# Mutations in a minibinder against a phytoplasma phage-associated protein

The target is a phage-associated protein from Strawberry lethal yellows phytoplasma, possibly a single domain of it. Its site is formed by helices, adjoining loops and a stretch of strand, and mixes nonpolar with charged side chains.

The target sequence is: MQPNKIDILDVATYLVKHQNKDDFTRMKIQKLVFLTYCKYLLKYNIPMFENDFEAWEEGPISLPLNLEQIKYPTKFDKTITFSQKYDENKFTKEHIQIMNSILKKHGSKPLRQLYDFIHKENGPYQISYKKKDVSQNSILDSIIKQCYLSKKHLI

The starting design, a 68-residue minibinder with three helices, is: MSESEEELKRRYRELINKYMFGEPYGVIGPDNPKVVAIDEALKKKSAEELEEMAEYYKQEYELYRAFR

The predicted pose of the binder on its target:
Amino acid sequence: MQPNKIDILDVATYLVKHQNKDDFTRMKIQKLVFLTYCKYLLKYNIPMFENDFEAWEEGPISLPLNLEQIKYPTKFDKTITFSQKYDENKFTKEHIQIMNSILKKHGSKPLRQLYDFIHKENGPYQISYKKKDVSQNSILDSIIKQCYLSKKHLI
Amino acid sequence: MSESEEELKRRYRELINKYMFGEPYGVIGPDNPKVVAIDEALKKKSAEELEEMAEYYKQEYELYRAFR
């Protein structure tokens, strides 16, 4: 079976459309897509989509997603569609399982709790952020695995 | 109103970039490709949209500083 051509905008759209509390902000979405990427990578050892996460002051940020988010109002309800080619049939069963797992475990958490988890010392974000070179602030798959493999039940 | 619309828009874009990237921890400056990319996208916004965005991102920025 050929993998479906999904990207971070497709995943972000799915998460927003299935949010539990109508409380998704720009930052909560970024944190949840990051955790989704991490969980899929740890379970299947292949990227769910192209990893473009970087360690910014406010957390792990995908620049393509951030650029798309700034096209919209400041609150992101279930009507928002980031991907112009969004089609839920593009997702595999494995994609859906991971995204639903993230929504169930983390989707209703307050932003502070997501912040504390992701910004934890010796996590992949903090290790990447402490690098002072712009070319090295990417949150690499190897760093995600190094930090989270023994903790994947927490994601 | 003593400030041109273009100058007002530029000031809001600078504020939004400051709130997104943080200054004092900064390996990030105005010439960073990430800042340039965000600024180019923001140039497409009206002054009214930029003002609303600046208020929103200020709140996010202040929230995260309180989390630290």

All structures and binding outcomes described here are computational predictions, not measurements. Each variant mutates the working design, meaning the best binder so far, and is compared with it.

## Asn17Ile and Glu52Lys

With Asn17Ile and Glu52Lys, the binder is predicted to rank above the starting design. Position 17, in helix 1, makes no lasting target contact before or after, and position 52, in helix 3, loses a faint one with target Thr74. Binder Ile28 and Lys34 gain contacts with target Val134, but nothing at the mutated positions explains the result. Both mutations enter the working design.

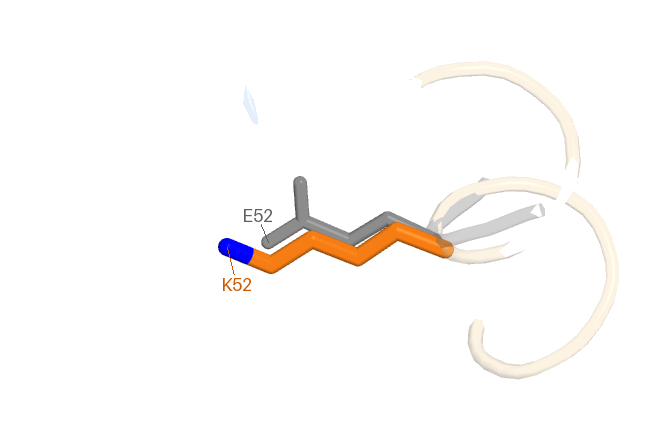
Glu52Lys is shown with the old side chain gray and the new one orange; target residues, blue in other close-ups, are too distant to appear. Only one of the repeated predictions is pictured each time, with dashes for its possible hydrogen bonds; the text goes by what most predictions agree on, which may be fewer bonds.

## Lys45His

Following Lys45His, the binder is expected to bind more strongly. This loop position keeps its hydrogen bond to the backbone of target Ile70, while its packing moves from Ile70 to target Lys71 and Pro73. The compact ring plausibly fits that surface better than a flexible lysine does. His45 is carried forward.

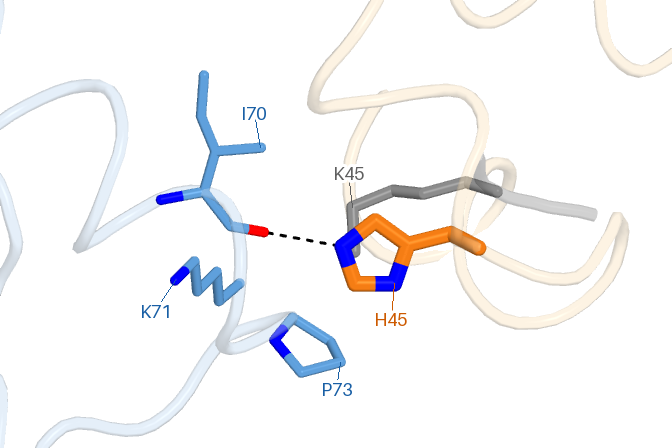
Lys45His is shown with target Ile70, Lys71 and Pro73.

## Met20Tyr and Glu60Phe

For the binder carrying Met20Tyr and Glu60Phe, modelled association is disfavored relative to the working design. In helix 1, Tyr20 leaves target Ile70 for Arg26 and Asn66. In helix 3, Phe60 adds contact with target Phe76 but cannot make glutamate's salt bridge to Arg26 or its hydrogen bond to the Met27 backbone. These polar losses may outweigh the added packing, and the pair is dropped.

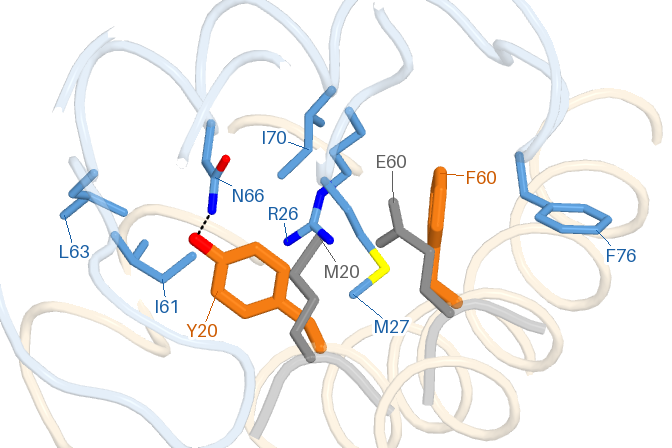
Met20Tyr and Glu60Phe are shown with target residues including Arg26, Met27, Asn66 and Phe76.

## Ala37Phe and Tyr56Thr

Predicted affinity is compromised by Ala37Phe and Tyr56Thr. Position 37, in helix 2, rests on target Leu67 either way. In helix 3, Tyr56 lies against target Thr74 and hydrogen-bonds to the Arg26 backbone, whereas threonine holds neither contact, presumably because it is too short. Neither mutation is kept.

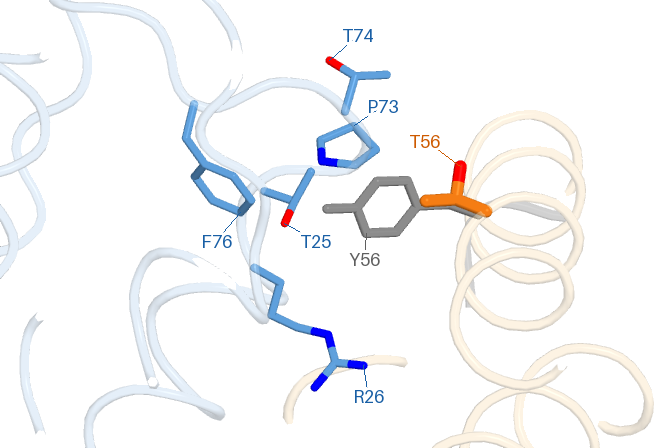
Tyr56Thr is shown with target residues including Arg26 and Thr74.

## Phe21Leu and Phe67Leu

With Phe21Leu and Phe67Leu, computed binding holds steady. The leucine in helix 1 still meets target Trp56, and the one ending helix 3 still covers target Leu111, Arg112 and Tyr115. Nonpolar bulk seems sufficient without an aromatic ring. The working design keeps both phenylalanines.

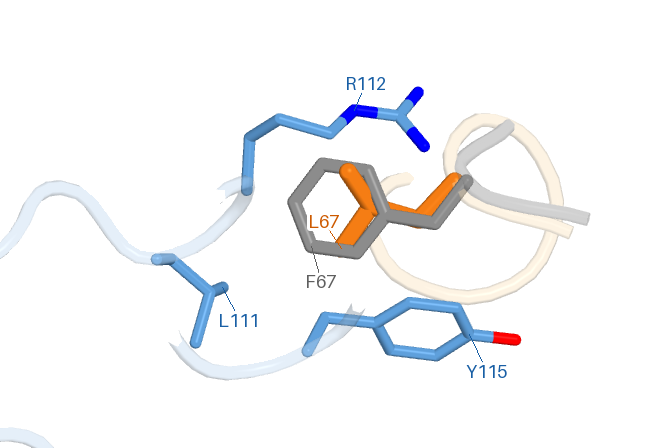
Phe67Leu is shown with target Leu111, Arg112 and Tyr115.

## Glu60Asp and Arg68Tyr

With Glu60Asp and Arg68Tyr, the binder is predicted to rank below the working design. Asp60 retains the charge but loses the salt bridge to target Arg26 and the hydrogen bond to Met27, suggesting that reach matters. At the binder's C-terminus, Tyr68 forfeits a salt bridge to target Glu57. Either loss could be responsible, and both mutations are set aside.

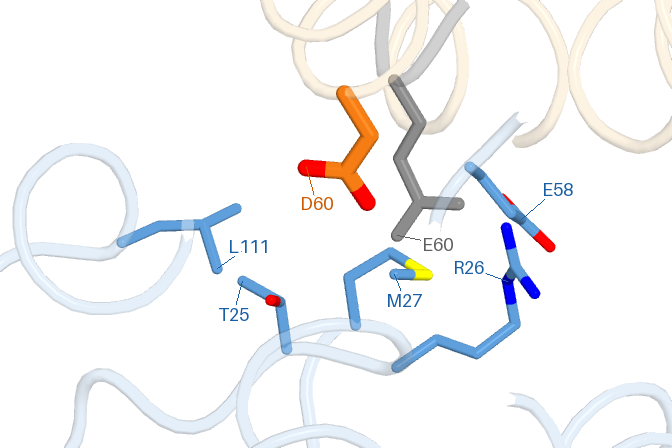
Glu60Asp is shown with target residues including Arg26, Met27 and Glu58.

## Lys34Arg

Following Lys34Arg, the binder is expected to bind as strongly as before. Arginine preserves this helix 2 position's salt bridge to target Glu54 and its contact with Leu63, and extends to Val134 and Ser135. The wider footprint brings no evident benefit, so lysine stays.

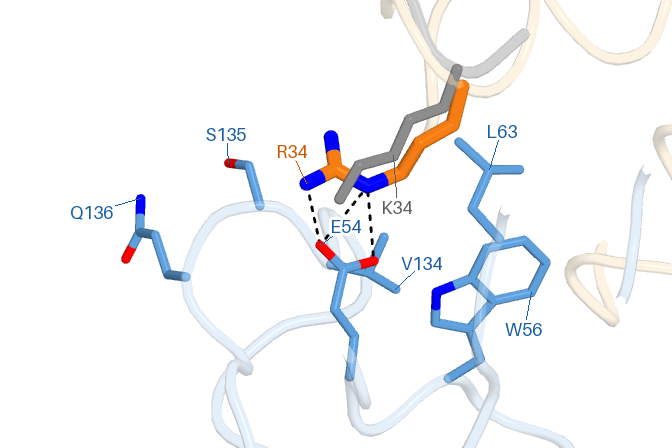
Lys34Arg is shown with target residues including Glu54, Leu63 and Val134.

## Gly22Lys and Phe67Trp

For the binder carrying Gly22Lys and Phe67Trp, modelled association is on par with the working design. In a loop where glycine only grazes target Glu57, Lys22 pairs with target Glu58 but also approaches the positive Arg26, so attraction and repulsion may cancel. Trp67 covers the same target residues as phenylalanine. Neither is adopted.

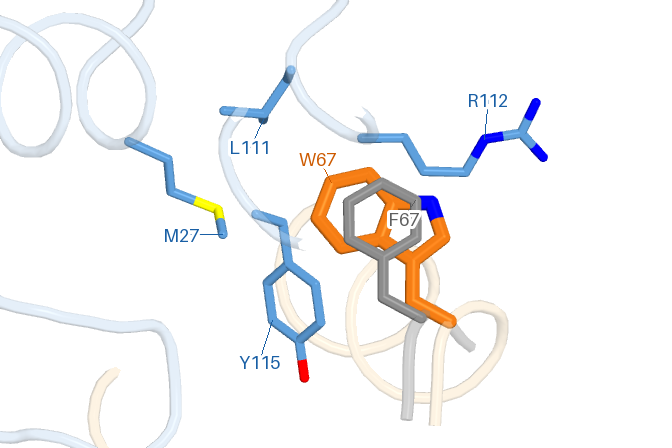
Phe67Trp is shown with target Met27, Leu111, Arg112 and Tyr115.

## Tyr57Trp and Phe67Trp

Predicted affinity falls with Tyr57Trp and Phe67Trp. Binder Trp57, in helix 3, keeps contact with target Arg26 and adds Ile70, while binder Glu60 loses its packing against Arg26 and its hydrogen bond to target Met27. Those losses also accompany Trp67 in the preceding variant, so suspicion falls on the larger ring at position 57, although the contacts give no clear reason. The pair is dropped.

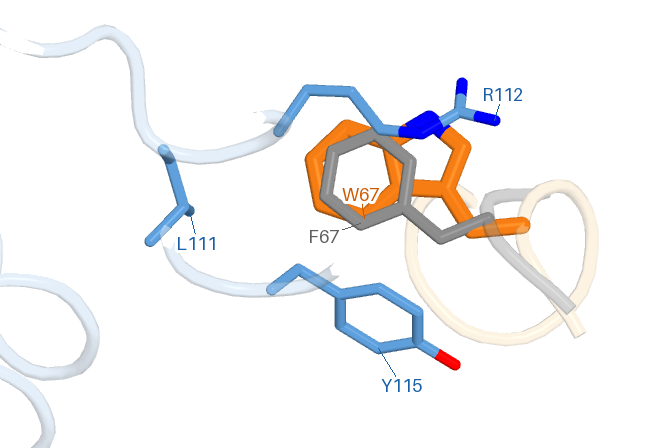
Phe67Trp is shown beside target Leu111, Arg112 and Tyr115.

## Lys34Thr and Tyr56Arg

With Lys34Thr and Tyr56Arg, computed binding weakens. Thr34 touches target Trp56 and Leu63 but has no charge to pair with Glu54. Binder Arg56 hydrogen-bonds to the target backbone at Pro73 and Thr74 instead of Arg26. Both original polar links disappear together, so their costs cannot be separated. The working design is unchanged.

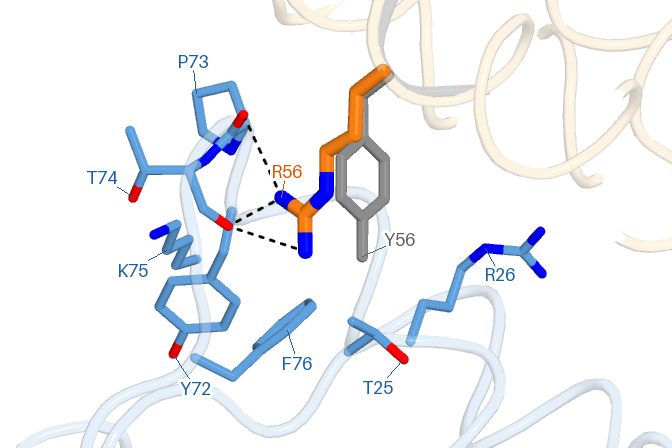
Tyr56Arg is shown with target residues including Arg26, Pro73 and Thr74.

## His45Tyr

With His45Tyr, the binder is predicted to rank below the working design. Tyrosine leans on target Ile70 but gives up the hydrogen bond to its backbone, along with the contacts to Lys71 and Pro73. A ring alone is apparently insufficient, and histidine's size and donor placement probably matter. His45 stays.

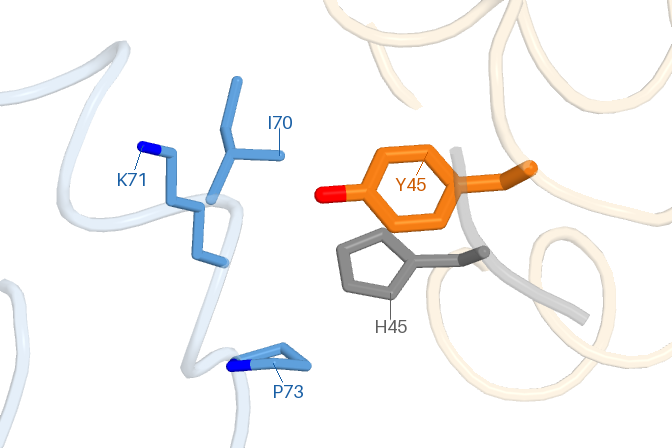
His45Tyr is shown with target Ile70, Lys71 and Pro73.

## Ala41Ile

Following Ala41Ile, the binder is expected to bind about as strongly as before. Alanine, in helix 2, only brushes target Leu67 and Ile70, whereas isoleucine settles against Ile70 and Lys71. There seems to be room for a larger group but little reward for filling it, and alanine is retained.

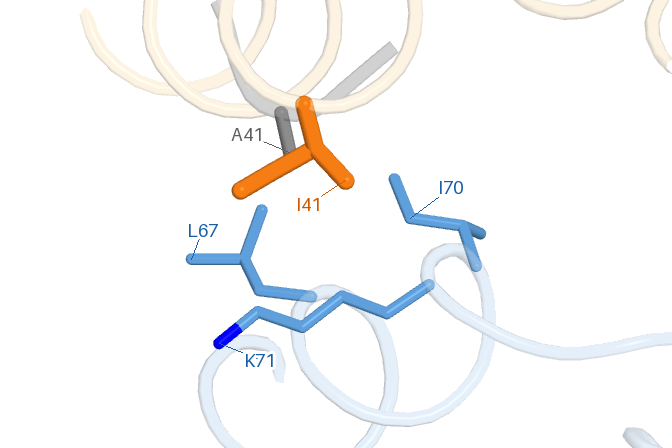
Ala41Ile is shown with target Leu67, Ile70 and Lys71.

## His45Glu and Tyr57Asp

For the binder carrying His45Glu and Tyr57Asp, modelled association is strongly disfavored. Glu45 and Asp57 form salt bridges with target Lys71 and Arg26, respectively, but histidine's hydrogen bond is lost and the binder shifts on the target. Charge pairing plausibly fails to repay the lost ring packing and the cost of stripping water from the acids. Both are discarded.

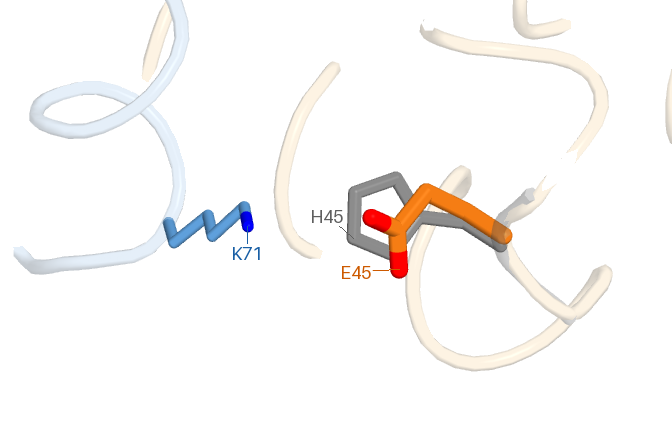
His45Glu is shown with target Lys71, with the old binder superimposed on the new pose.

## Ile28Ala and Tyr57Glu

Predicted affinity is severely compromised by Ile28Ala and Tyr57Glu. Loop position 28 has little target contact in either form. The new glutamate at binder position 57 forms a salt bridge with target Arg26, while binder Glu60 loses its own. This suggests that the two acids compete for one arginine, which tyrosine can lie against without competing. Neither mutation is kept.

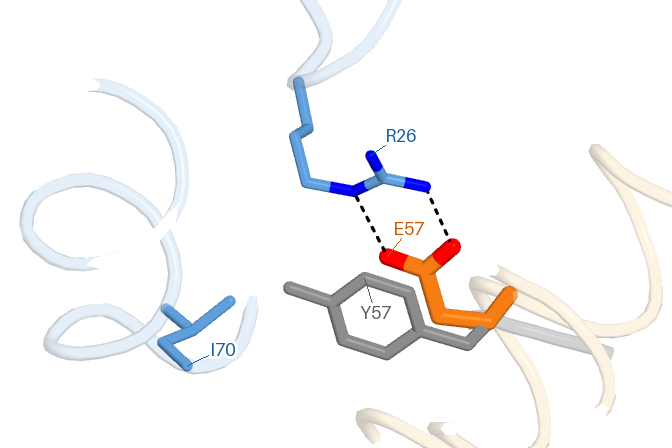
Tyr57Glu is shown with target Arg26 and Ile70.

## Ile28Leu and Tyr57Trp

With Ile28Leu and Tyr57Trp, computed binding weakens. Leu28 only skims target Val134. Binder Trp57 again reaches target Ile70, and binder Met20 and Ile38 lose contact with that residue. A second setback with a different partner mutation strengthens the inference that tryptophan is too bulky here. The pair is set aside.

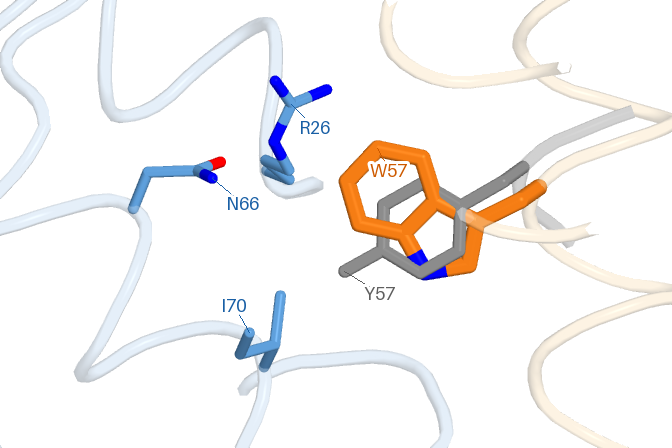
Tyr57Trp is shown with target Arg26, Asn66 and Ile70.

## Ala41Gly

With Ala41Gly, the binder is predicted to rank alongside the working design. Glycine keeps a glancing contact with target Ile70. Binder Met20 and Ile38 again lose that residue, here without evident cost. Together with Ala41Ile, this suggests that size matters little at position 41. Alanine stays.

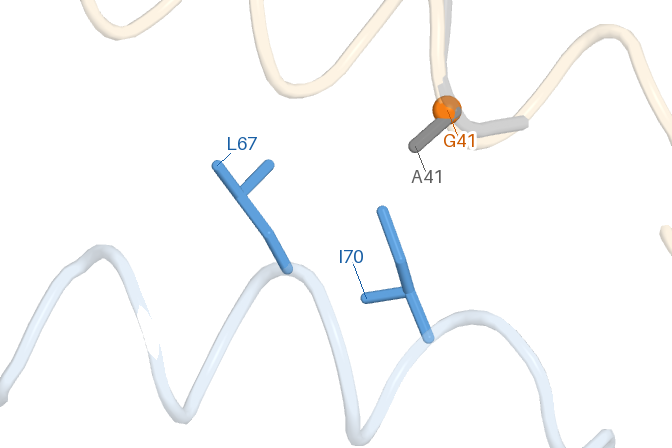
Ala41Gly is shown with target Leu67 and Ile70.

## Ile28Gln and Lys52Gly

Following Ile28Gln and Lys52Gly, the binder is expected to bind as strongly as before. Unlike isoleucine, Gln28 hydrogen-bonds to the target backbone at Lys132 and Val134, though such bonds may merely replace ones to water. Position 52 remains at the fringe of target Thr74. Neither mutation is adopted.

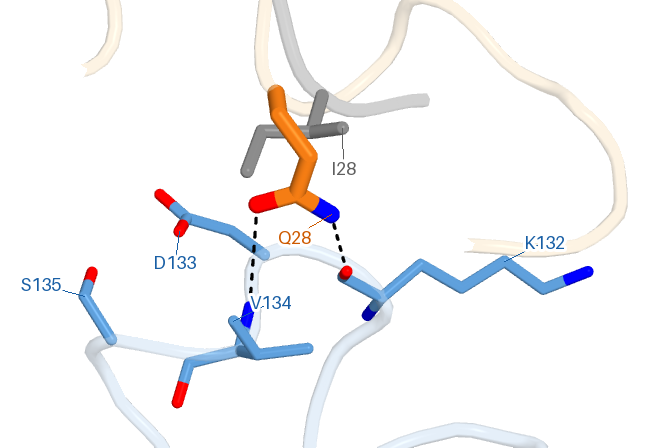
Ile28Gln is shown with target Lys132, Asp133, Val134 and Ser135.

## Gly26Glu and Lys52Glu

For the binder carrying Gly26Glu and Lys52Glu, modelled association is favored over the working design. Binder loop position 26 has no persistent target contact before or after, and the restored Glu52 only grazes target Thr74. Binder Tyr56 gains contact with target Phe76. A more negative charge may suit the site's basic residues, but direct contacts do not explain the gain. Both mutations are carried forward.

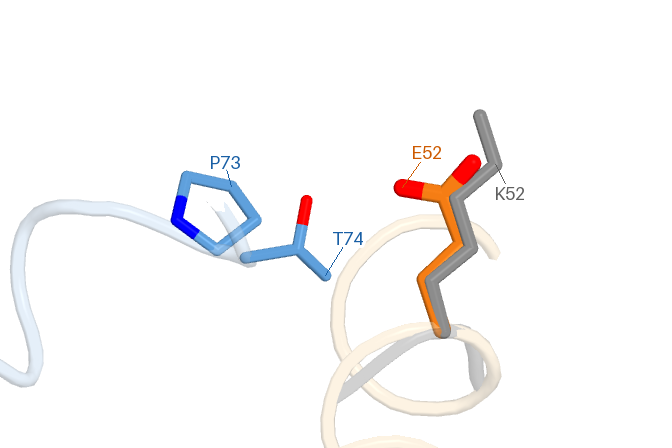
Lys52Glu is shown with target Pro73 and Thr74.

## Gly22Arg and Ile38Glu

Predicted affinity drops sharply with Gly22Arg and Ile38Glu. Arg22 pairs with target Glu58 and approaches Arg26, much as the tolerated lysine does. In helix 2, Ile38 lies against target Leu63 and Ile70; glutamate hydrogen-bonds to target Asn66 but places a charge against Leu67 and Ile70. That mismatch with a nonpolar surface is the likelier cause, though it is not tested alone. Both are discarded.

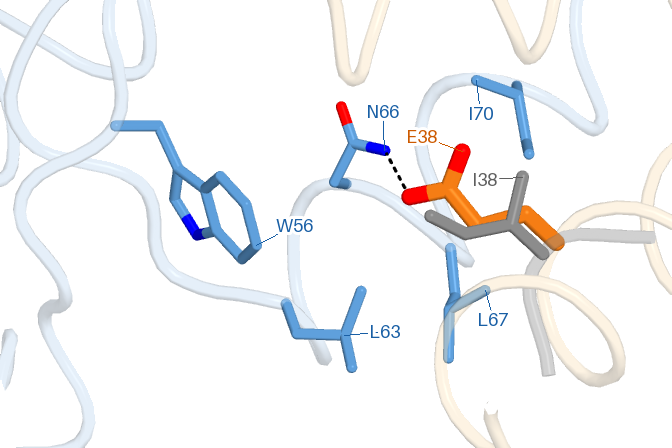
Ile38Glu is shown with target Trp56, Leu63, Asn66, Leu67 and Ile70.

## The design carrying Asn17Ile, Gly26Glu and Lys45His

The best design overall, predicted to rank far above the start, is: MSESEEELKRRYRELIIKYMFGEPYEVIGPDNPKVVAIDEALKKHSAEELEEMAEYYKQEYELYRAFR

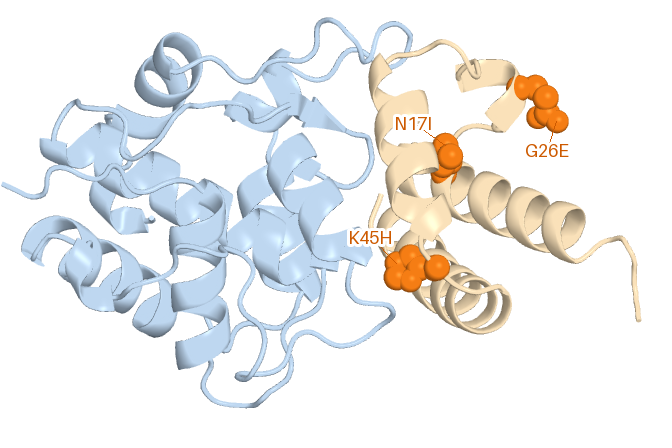
The final complex is shown with the target pale blue, the binder pale orange and side chains that differ from the start as orange spheres.

The predictions for this confidently modelled interface favor histidine at binder position 45, bonded to the backbone of target Ile70 and resting on Lys71 and Pro73. Single mutations support this preference directly. Paired mutations suggest that helix 3 should engage target Arg26 through Tyr56, Tyr57 and the full reach of Glu60. They also point to a nonpolar residue at position 38, facing target Leu63 and Ile70, and more tentatively to positive charges at 34 and 68, opposite target Glu54 and Glu57.

Binder positions 21 and 67 accept the other large nonpolar groups tried, and position 41 tolerates a range of sizes. The predictions disfavor tyrosine at 45, as well as variants with an acid at 38 or 57, tryptophan at 57, or replacements at 56 and 60 that break their polar links to the target. They favor preserving these contacts over adding salt bridges at their expense.